User: The target is glycine cleavage system protein H from an unclassified Desulfovibrio: MSLIPEDLRYSKDHMWVRMKDGEAVIGVTDYAQAQMDGITYMRIPSAGSHLAVGEVCGMVESSKPTKDLICPVKGEVAEANVALDSTPELCNKDPYGKGWILRIKTVEAPKDLMDAAAYADFCKTASK

The starting nanobody, numbered sequentially, is: EVQLVESGGGLVQAGGSLRLSCVASGIKDSLDWVAWYRQPPGNERDWVATIIDDRLYYADSVKGRFTVSRDNAKNTLYLQMNSLEPEDTATYYCWDWNRHIWGQGTLVTVSS

The two are predicted to dock like this:
Amino acid sequence: MSLIPEDLRYSKDHMWVRMKDGEAVIGVTDYAQAQMDGITYMRIPSAGSHLAVGEVCGMVESSKPTKDLICPVKGEVAEANVALDSTPELCNKDPYGKGWILRIKTVEAPKDLMDAAAYADFCKTASK
Amino acid sequence: EVQLVESGGGLVQAGGSLRLSCVASGIKDSLDWVAWYRQPPGNERDWVATIIDDRLYYADSVKGRFTVSRDNAKNTLYLQMNSLEPEDTATYYCWDWNRHIWGQGTLVTVSS
């Protein structure tokens, strides 16, 4: 049973979004990290990069095939989590906390994101 | 110094095709994570297509009409644009995610 915090929003590509003051912090969900069987390496963009919804915003290597992370929001990267360069397993161990990936300055509110209940239902349907 | 130079833009009638090139010079590695963007006149820059390793991604507005490809021996990124529409009129830029550099752009004008 995956953890799905009630105060976040979720994309169909298994990214969580925490919104505050015109910024979005994003990362992989607990569901997604479990599907990756432990993350060993990540490539993520640096501050100053611009991202569109649906654009690749990172790449994850694990014991499974490489997985591209799909950006759930549009905006400019304000900060990338540099701890993931040396400690990518933070995404497995603390996906909603220390495993955050990007902080993004948004120009508009994110669209088409699910609340926790909808995401929980989505995960049940997608897995079966 | 690393530079990206786009070329292949021009005036084309609706329904036509163009192939854009983006040549990287001064690099020691290959182009592993690169993308095309476009900026319509008076508008913000929009994402068009991305190559990361061997995986391809497209914005919804161009799927089925545009094809991105890469020739690592020549350090060149390509964008084949088919079935062009007036809404595709823009300056097209390439972007290198690893090196964080933009090219200067190449103008594409699609007339009706």

Where does it sit?

Model: On strands and loops spanning target R43 to K74, where hydrophobic V56 and M59 lie among charged R43, E55 and D68. All structures and outcomes here come from computation, not from an assay. Each step is compared with the baseline, the best design so far.

User: Step 1 changes the binder's D to Y at position 32, I to H at 52 and H to N at 100. D32 grazes target R43, I52 touches M59, and H100 hydrogen-bonds to S46. Does this impair binding?

Model: Yes, severely, by prediction. No reliable pose emerges, and no single mutation can be blamed.

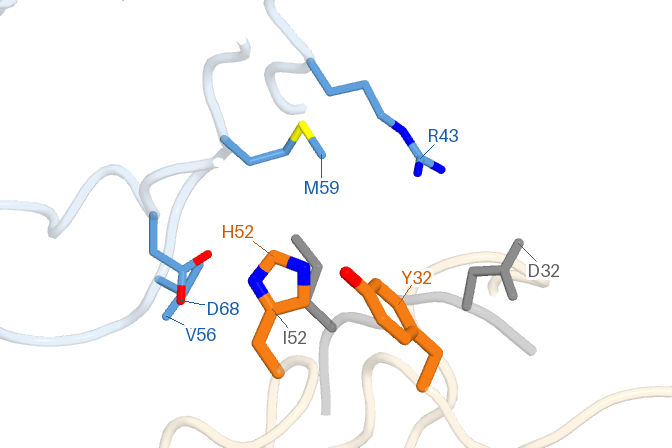
I to H at 52 and D to Y at 32 near target R43, V56 and M59, with old side chains gray, new ones orange and target residues blue. In every panel, a dashed line is a polar contact in that particular model; the discussion ignores those that don't recur across predictions.

User: Step 2 is D to F at position 53, in CDR2. D53 forms a salt bridge with target R43. Keep it or drop it?

Model: Keep it as the baseline; predicted binding improves. F53 rests against target M59, and covering that hydrophobic side chain is probably worth more than the salt bridge.

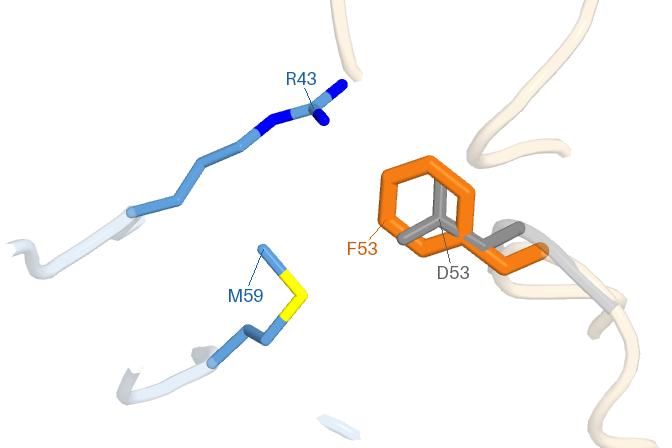
D to F at 53, with target R43 and M59.

User: Step 3 is W to K at position 97, in CDR3. W97 lies against target P45, S49 and L51. Where does the variant land?

Model: Far below the baseline in predicted binding, with no dependable pose. This design may need the ring's broad nonpolar contact.

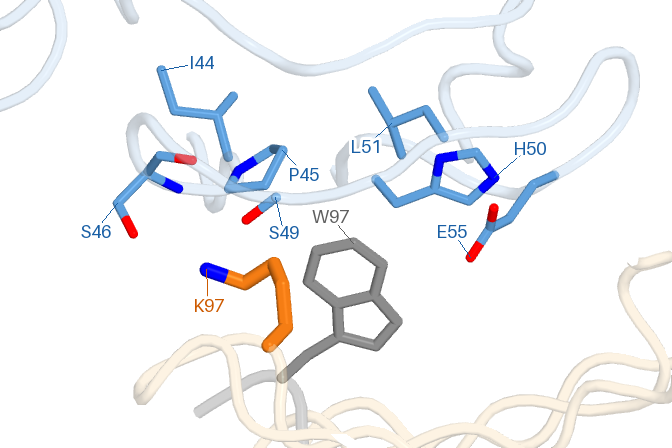
W to K at 97, with target P45, S49 and L51.

User: Step 4 combines Y to L at position 57, W to Y at 97 and N to D at 98. Y57 touches target V56, D68 and I70, W97 covers P45 and L51, and N98 hydrogen-bonds to R43. Is affinity expected to increase?

Model: No; a large decrease is expected. The placement becomes uncertain, perhaps because two aromatic contacts change together.

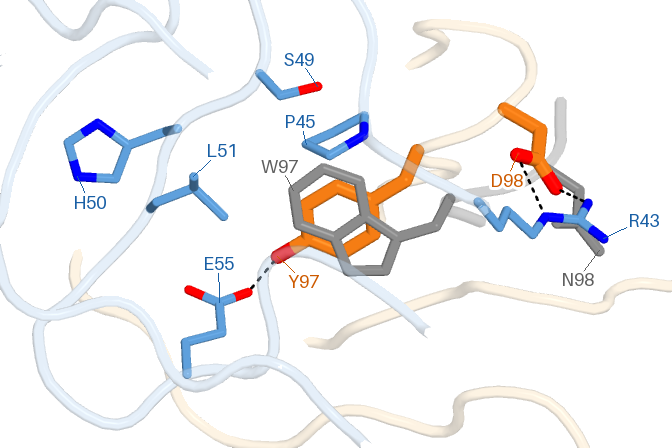
W to Y at 97 and N to D at 98, with target R43, P45 and L51.

User: Step 5 makes F to L at position 53, R to N at 55 and N to S at 98. These positions meet target M59, D68 and R43, respectively. Is binding unchanged?

Model: No, predicted binding drops sharply, and no clear pose forms. Asparagine cannot reproduce R55's salt bridge to target D68, which may contribute.

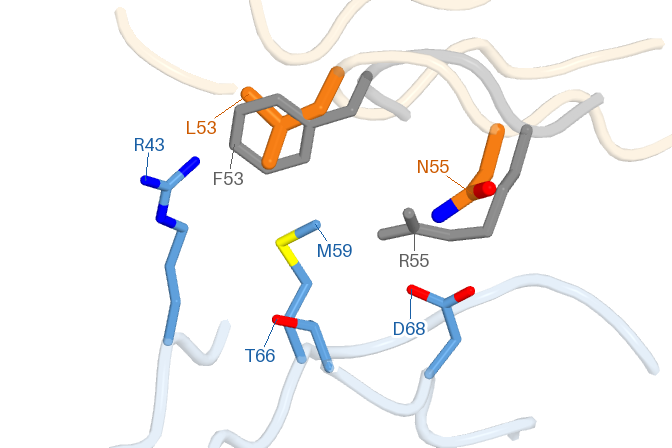
R to N at 55 and F to L at 53, with target M59 and D68.

User: Step 6 pairs I to V at position 52 with N to D at 98. I52 touches target V56 and M59; N98 hydrogen-bonds to R43. Does this impair binding?

Model: No, predicted binding improves, making this the baseline. V52 keeps both contacts, D98 forms a salt bridge with target R43, and binder W33 reaches M59. Charge pairing plausibly helps, though neither mutation is isolated.

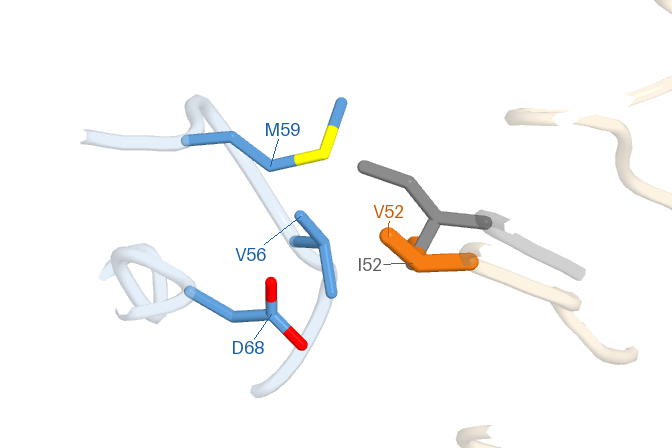
I to V at 52, with target V56 and M59.

User: Step 7 brings R to H at position 55, Y to D at 57 and D to W at 98. R55 and Y57 both bond to target D68, and D98 pairs with R43. Keep or drop?

Model: Drop it; predicted binding suffers badly, with no trustworthy pose. Losing salt bridges and placing an acid near target D68 could both hurt.

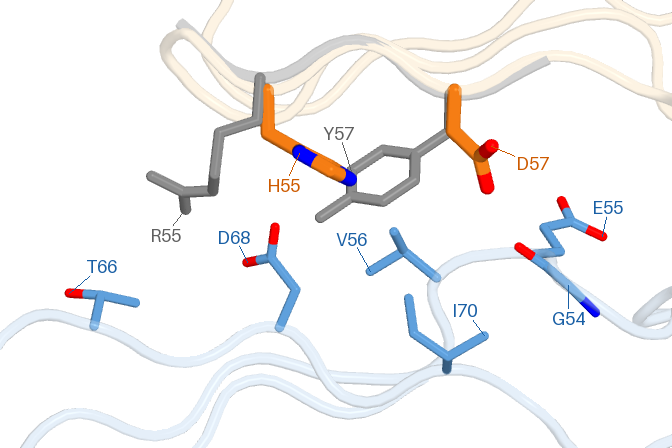
Y to D at 57 and R to H at 55, overlaid on the earlier pose, with target V56, D68 and I70.

User: Step 8 tries W to K at position 97 on this newer baseline, where W97 still touches target P45, S49 and L51. Where does it land?

Model: Far below, as modelled. K97 bonds to the target's H50 backbone and pairs with E55, but binder Y57 loses I70. Here the polar contacts apparently do not repay the lost packing.

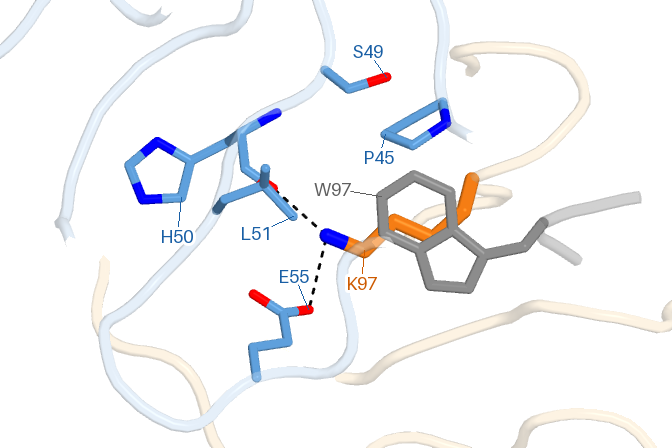
W to K at 97, with target H50, L51 and E55.

User: Step 9 is Y to E at position 57. Y57 lies against target V56 and I70 and hydrogen-bonds to D68. Is affinity expected to increase?

Model: No; a steep decrease is expected, without a settled pose. Glutamate probably covers the hydrophobic pair poorly and repels target D68.

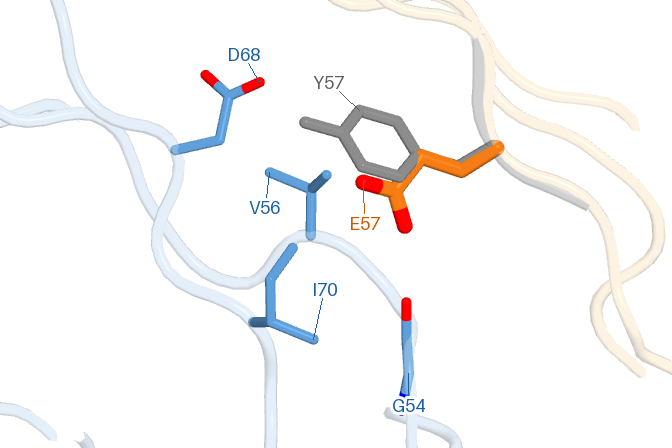
Y to E at 57, overlaid on the earlier pose, with target V56, D68 and I70.

User: Step 10 combines W to K at position 97, D to E at 98 and H to G at 100. W97 covers target P45 and L51, D98 pairs with R43, and H100 brushes S46. Is binding unchanged?

Model: Yes, roughly, in the prediction, so the baseline stays. K97 bonds to target S46, H50 and E55, while E98 lies along R43 and keeps the salt bridge. The neighboring mutations seem to offset lysine's cost.

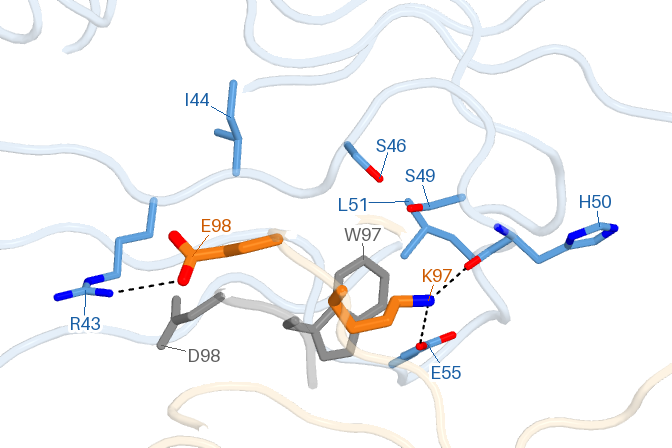
W to K at 97 and D to E at 98, with target R43, S46, H50 and E55.

User: Step 11 makes F to L at position 53 and Y to K at 57. F53 touches target M59; Y57 touches V56, D68 and I70. Does this impair binding?

Model: Yes, predicted binding is greatly impaired, and the pose is unresolved. Lysine could complement target D68, but charge may not substitute for the two lost rings.

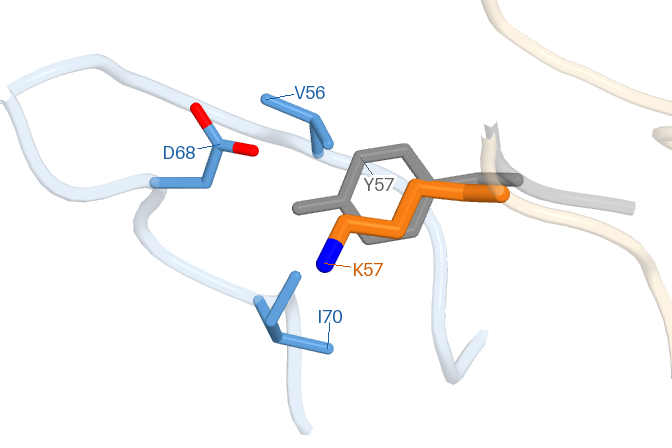
Y to K at 57, with target V56, D68 and I70.

User: Step 12 combines D to H at position 32, W to K at 97 and H to N at 100. D32 grazes target R43, W97 covers P45 and L51, and H100 brushes S46. Keep or drop?

Model: Keep it as the new baseline; predicted binding improves. K97 again engages target H50 and E55, N100 settles against S49, and H32 only grazes R43. Binder W33 gains I44 and P45, as it also does in step 8. The comparison with that step shows that H32, N100 or both make the difference, possibly through the S49 contact.

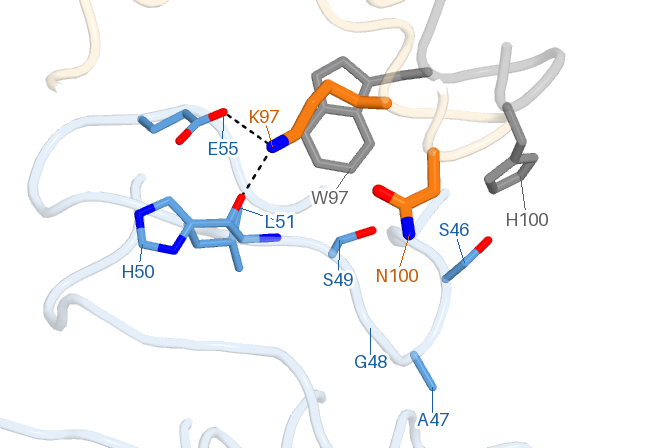
W to K at 97 and H to N at 100, with target S49, H50 and E55.

User: Step 13 makes A to R at position 35, V to T at 52 and R to Y at 55. A35 barely reaches target E55, V52 touches M59, and R55 pairs with D68. Where does it land?

Model: Far below the baseline in the prediction, with no convincing pose. Crowding at 35, polarity at 52 and the lost charge at 55 are all candidates.

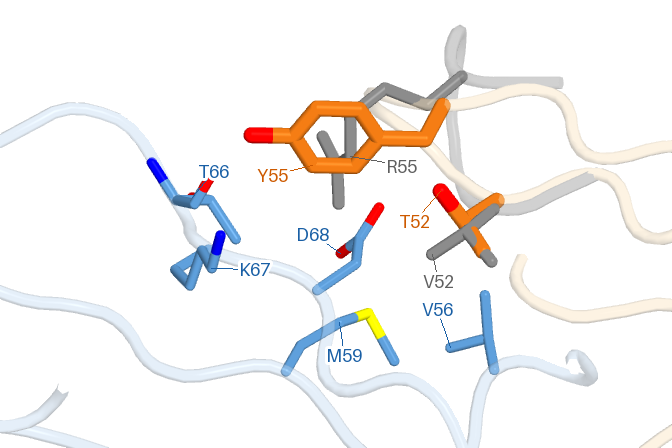
R to Y at 55 and V to T at 52, overlaid on the earlier pose, with target M59 and D68.

User: Step 14 is N to R at position 100. N100 rests against target S49. Is affinity expected to increase?

Model: No; a large decrease is expected. R100 bonds to the target's A47 backbone instead, and binder W95 shifts from H50 to S49. The long side chain may disturb how CDR3 sits.

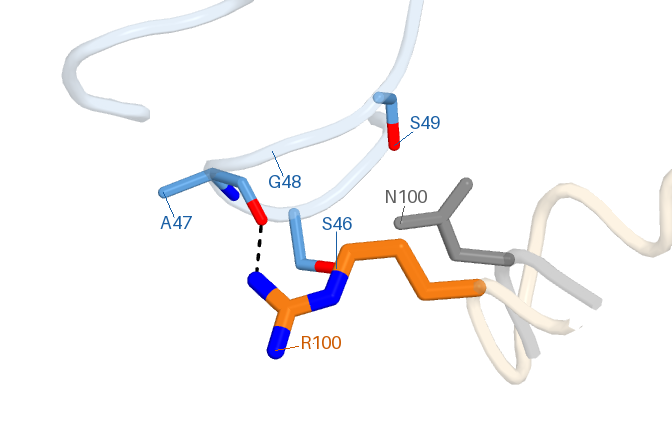
N to R at 100, with target A47 and S49.

User: Step 15 pairs R to K at position 55 with N to D at 100. R55 lies against target D68 in a salt bridge; N100 touches S49. Is binding unchanged?

Model: No, predicted binding falls a long way. K55 keeps the bridge without the packing, D100 finds no lasting partner, and binder W33 loses target I44 and P45. Preserving the charge at 55 seems insufficient here.

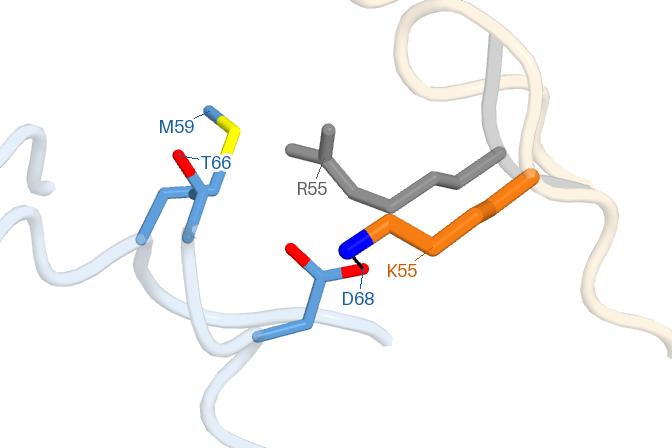
R to K at 55, with target M59 and D68.

User: Step 16 makes W to F at position 33, V to L at 52 and N to G at 100. W33, in CDR1, spans target R43 to P45, V56, C57 and M59; V52 touches M59 and N100 touches S49. Does this impair binding?

Model: Yes, heavily, as modelled. F33 loses target R43, V56 and M59, L52 adds G58, and G100 only skims the loop. Binder W47 also loses A52 and G54. The smaller ring may leave the center underfilled.

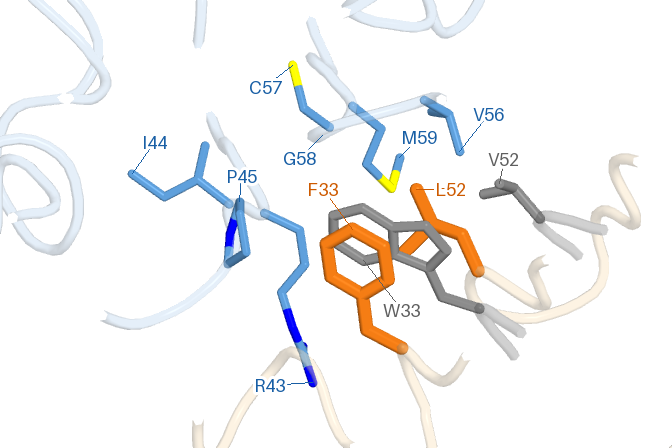
W to F at 33 and V to L at 52, with target R43, V56, G58 and M59.

User: Step 17 brings K to T at position 28, F to D at 53 and N to G at 100. K28 has no steady partner, F53 touches target R43 and M59, and N100 touches S49. Keep or drop?

Model: Drop it; predicted binding suffers. T28 stays free, and D53 regains the R43 salt bridge, but the contacts of 53 with M59 and 100 with S49 disappear. That fits the preference for packing seen in step 2.

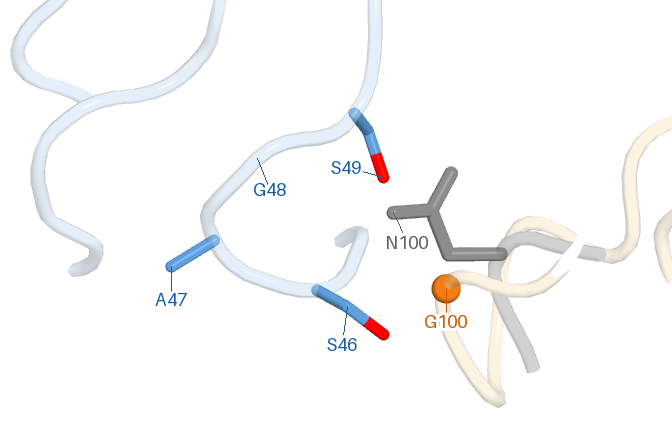
N to G at 100, with target S46 and S49.

User: Step 18 pairs D to E at position 98 with N to S at 100. D98 pairs with target R43, and N100 touches S49. Where does it land?

Model: Below the baseline in predicted binding. E98 keeps the bridge and adds a backbone hydrogen bond to target S46, but S100 hardly reaches S49, which may be the cost.

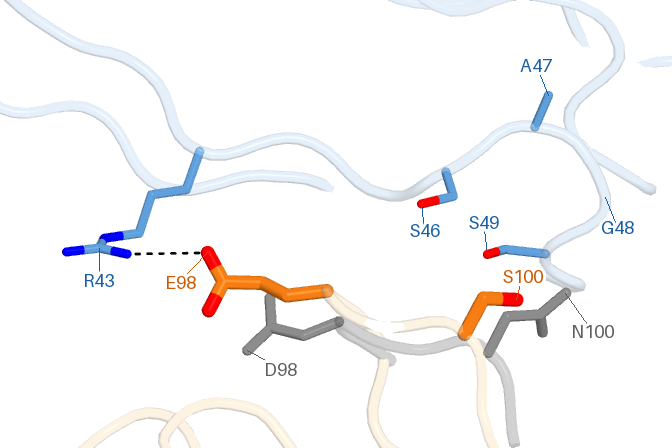
N to S at 100 and D to E at 98, with target R43, S46 and S49.

User: Which design is best overall?

Model: The one from step 12, predicted to bind far better than the start, with a confidently modelled interface. It carries H32, V52, F53, K97, D98 and N100: EVQLVESGGGLVQAGGSLRLSCVASGIKDSLHWVAWYRQPPGNERDWVATIVFDRLYYADSVKGRFTVSRDNAKNTLYLQMNSLEPEDTATYYCWDKDRNIWGQGTLVTVSS

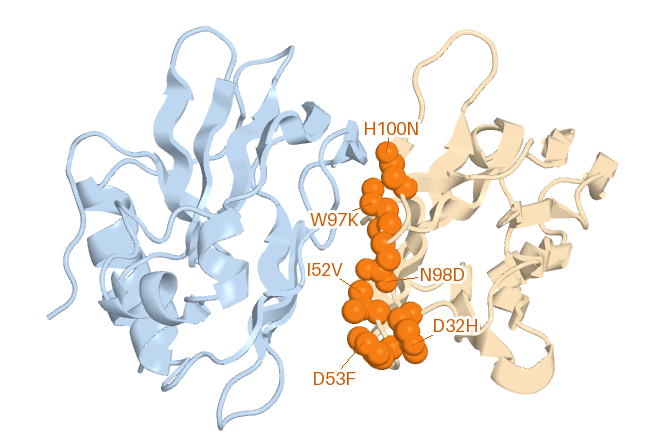
The final complex, target pale blue and binder pale orange, with side chains that differ from the start as orange spheres.

User: What does this target want from a binder?

Model: The predictions favor a hydrophobic center: binder W33 across target R43 to P45, V56 and M59, with V52 and F53 also covering M59. Y57 supplies a ring for target V56 and I70 and a hydroxyl for D68.

Around that center, they favor complementary charges: binder R55 for target D68, D98 for R43, and K97 for E55. That lysine pays off only alongside H32 and N100, the latter a compact, neutral side chain against target S49. The framework's Y37, E44 and W47 also make contacts but are never varied.

The predictions argue against an acid at 53 or 57, arginine at 100, and swapping W97 for lysine alone. Replacing W33 or R55 also looks risky, although those mutations always come with others.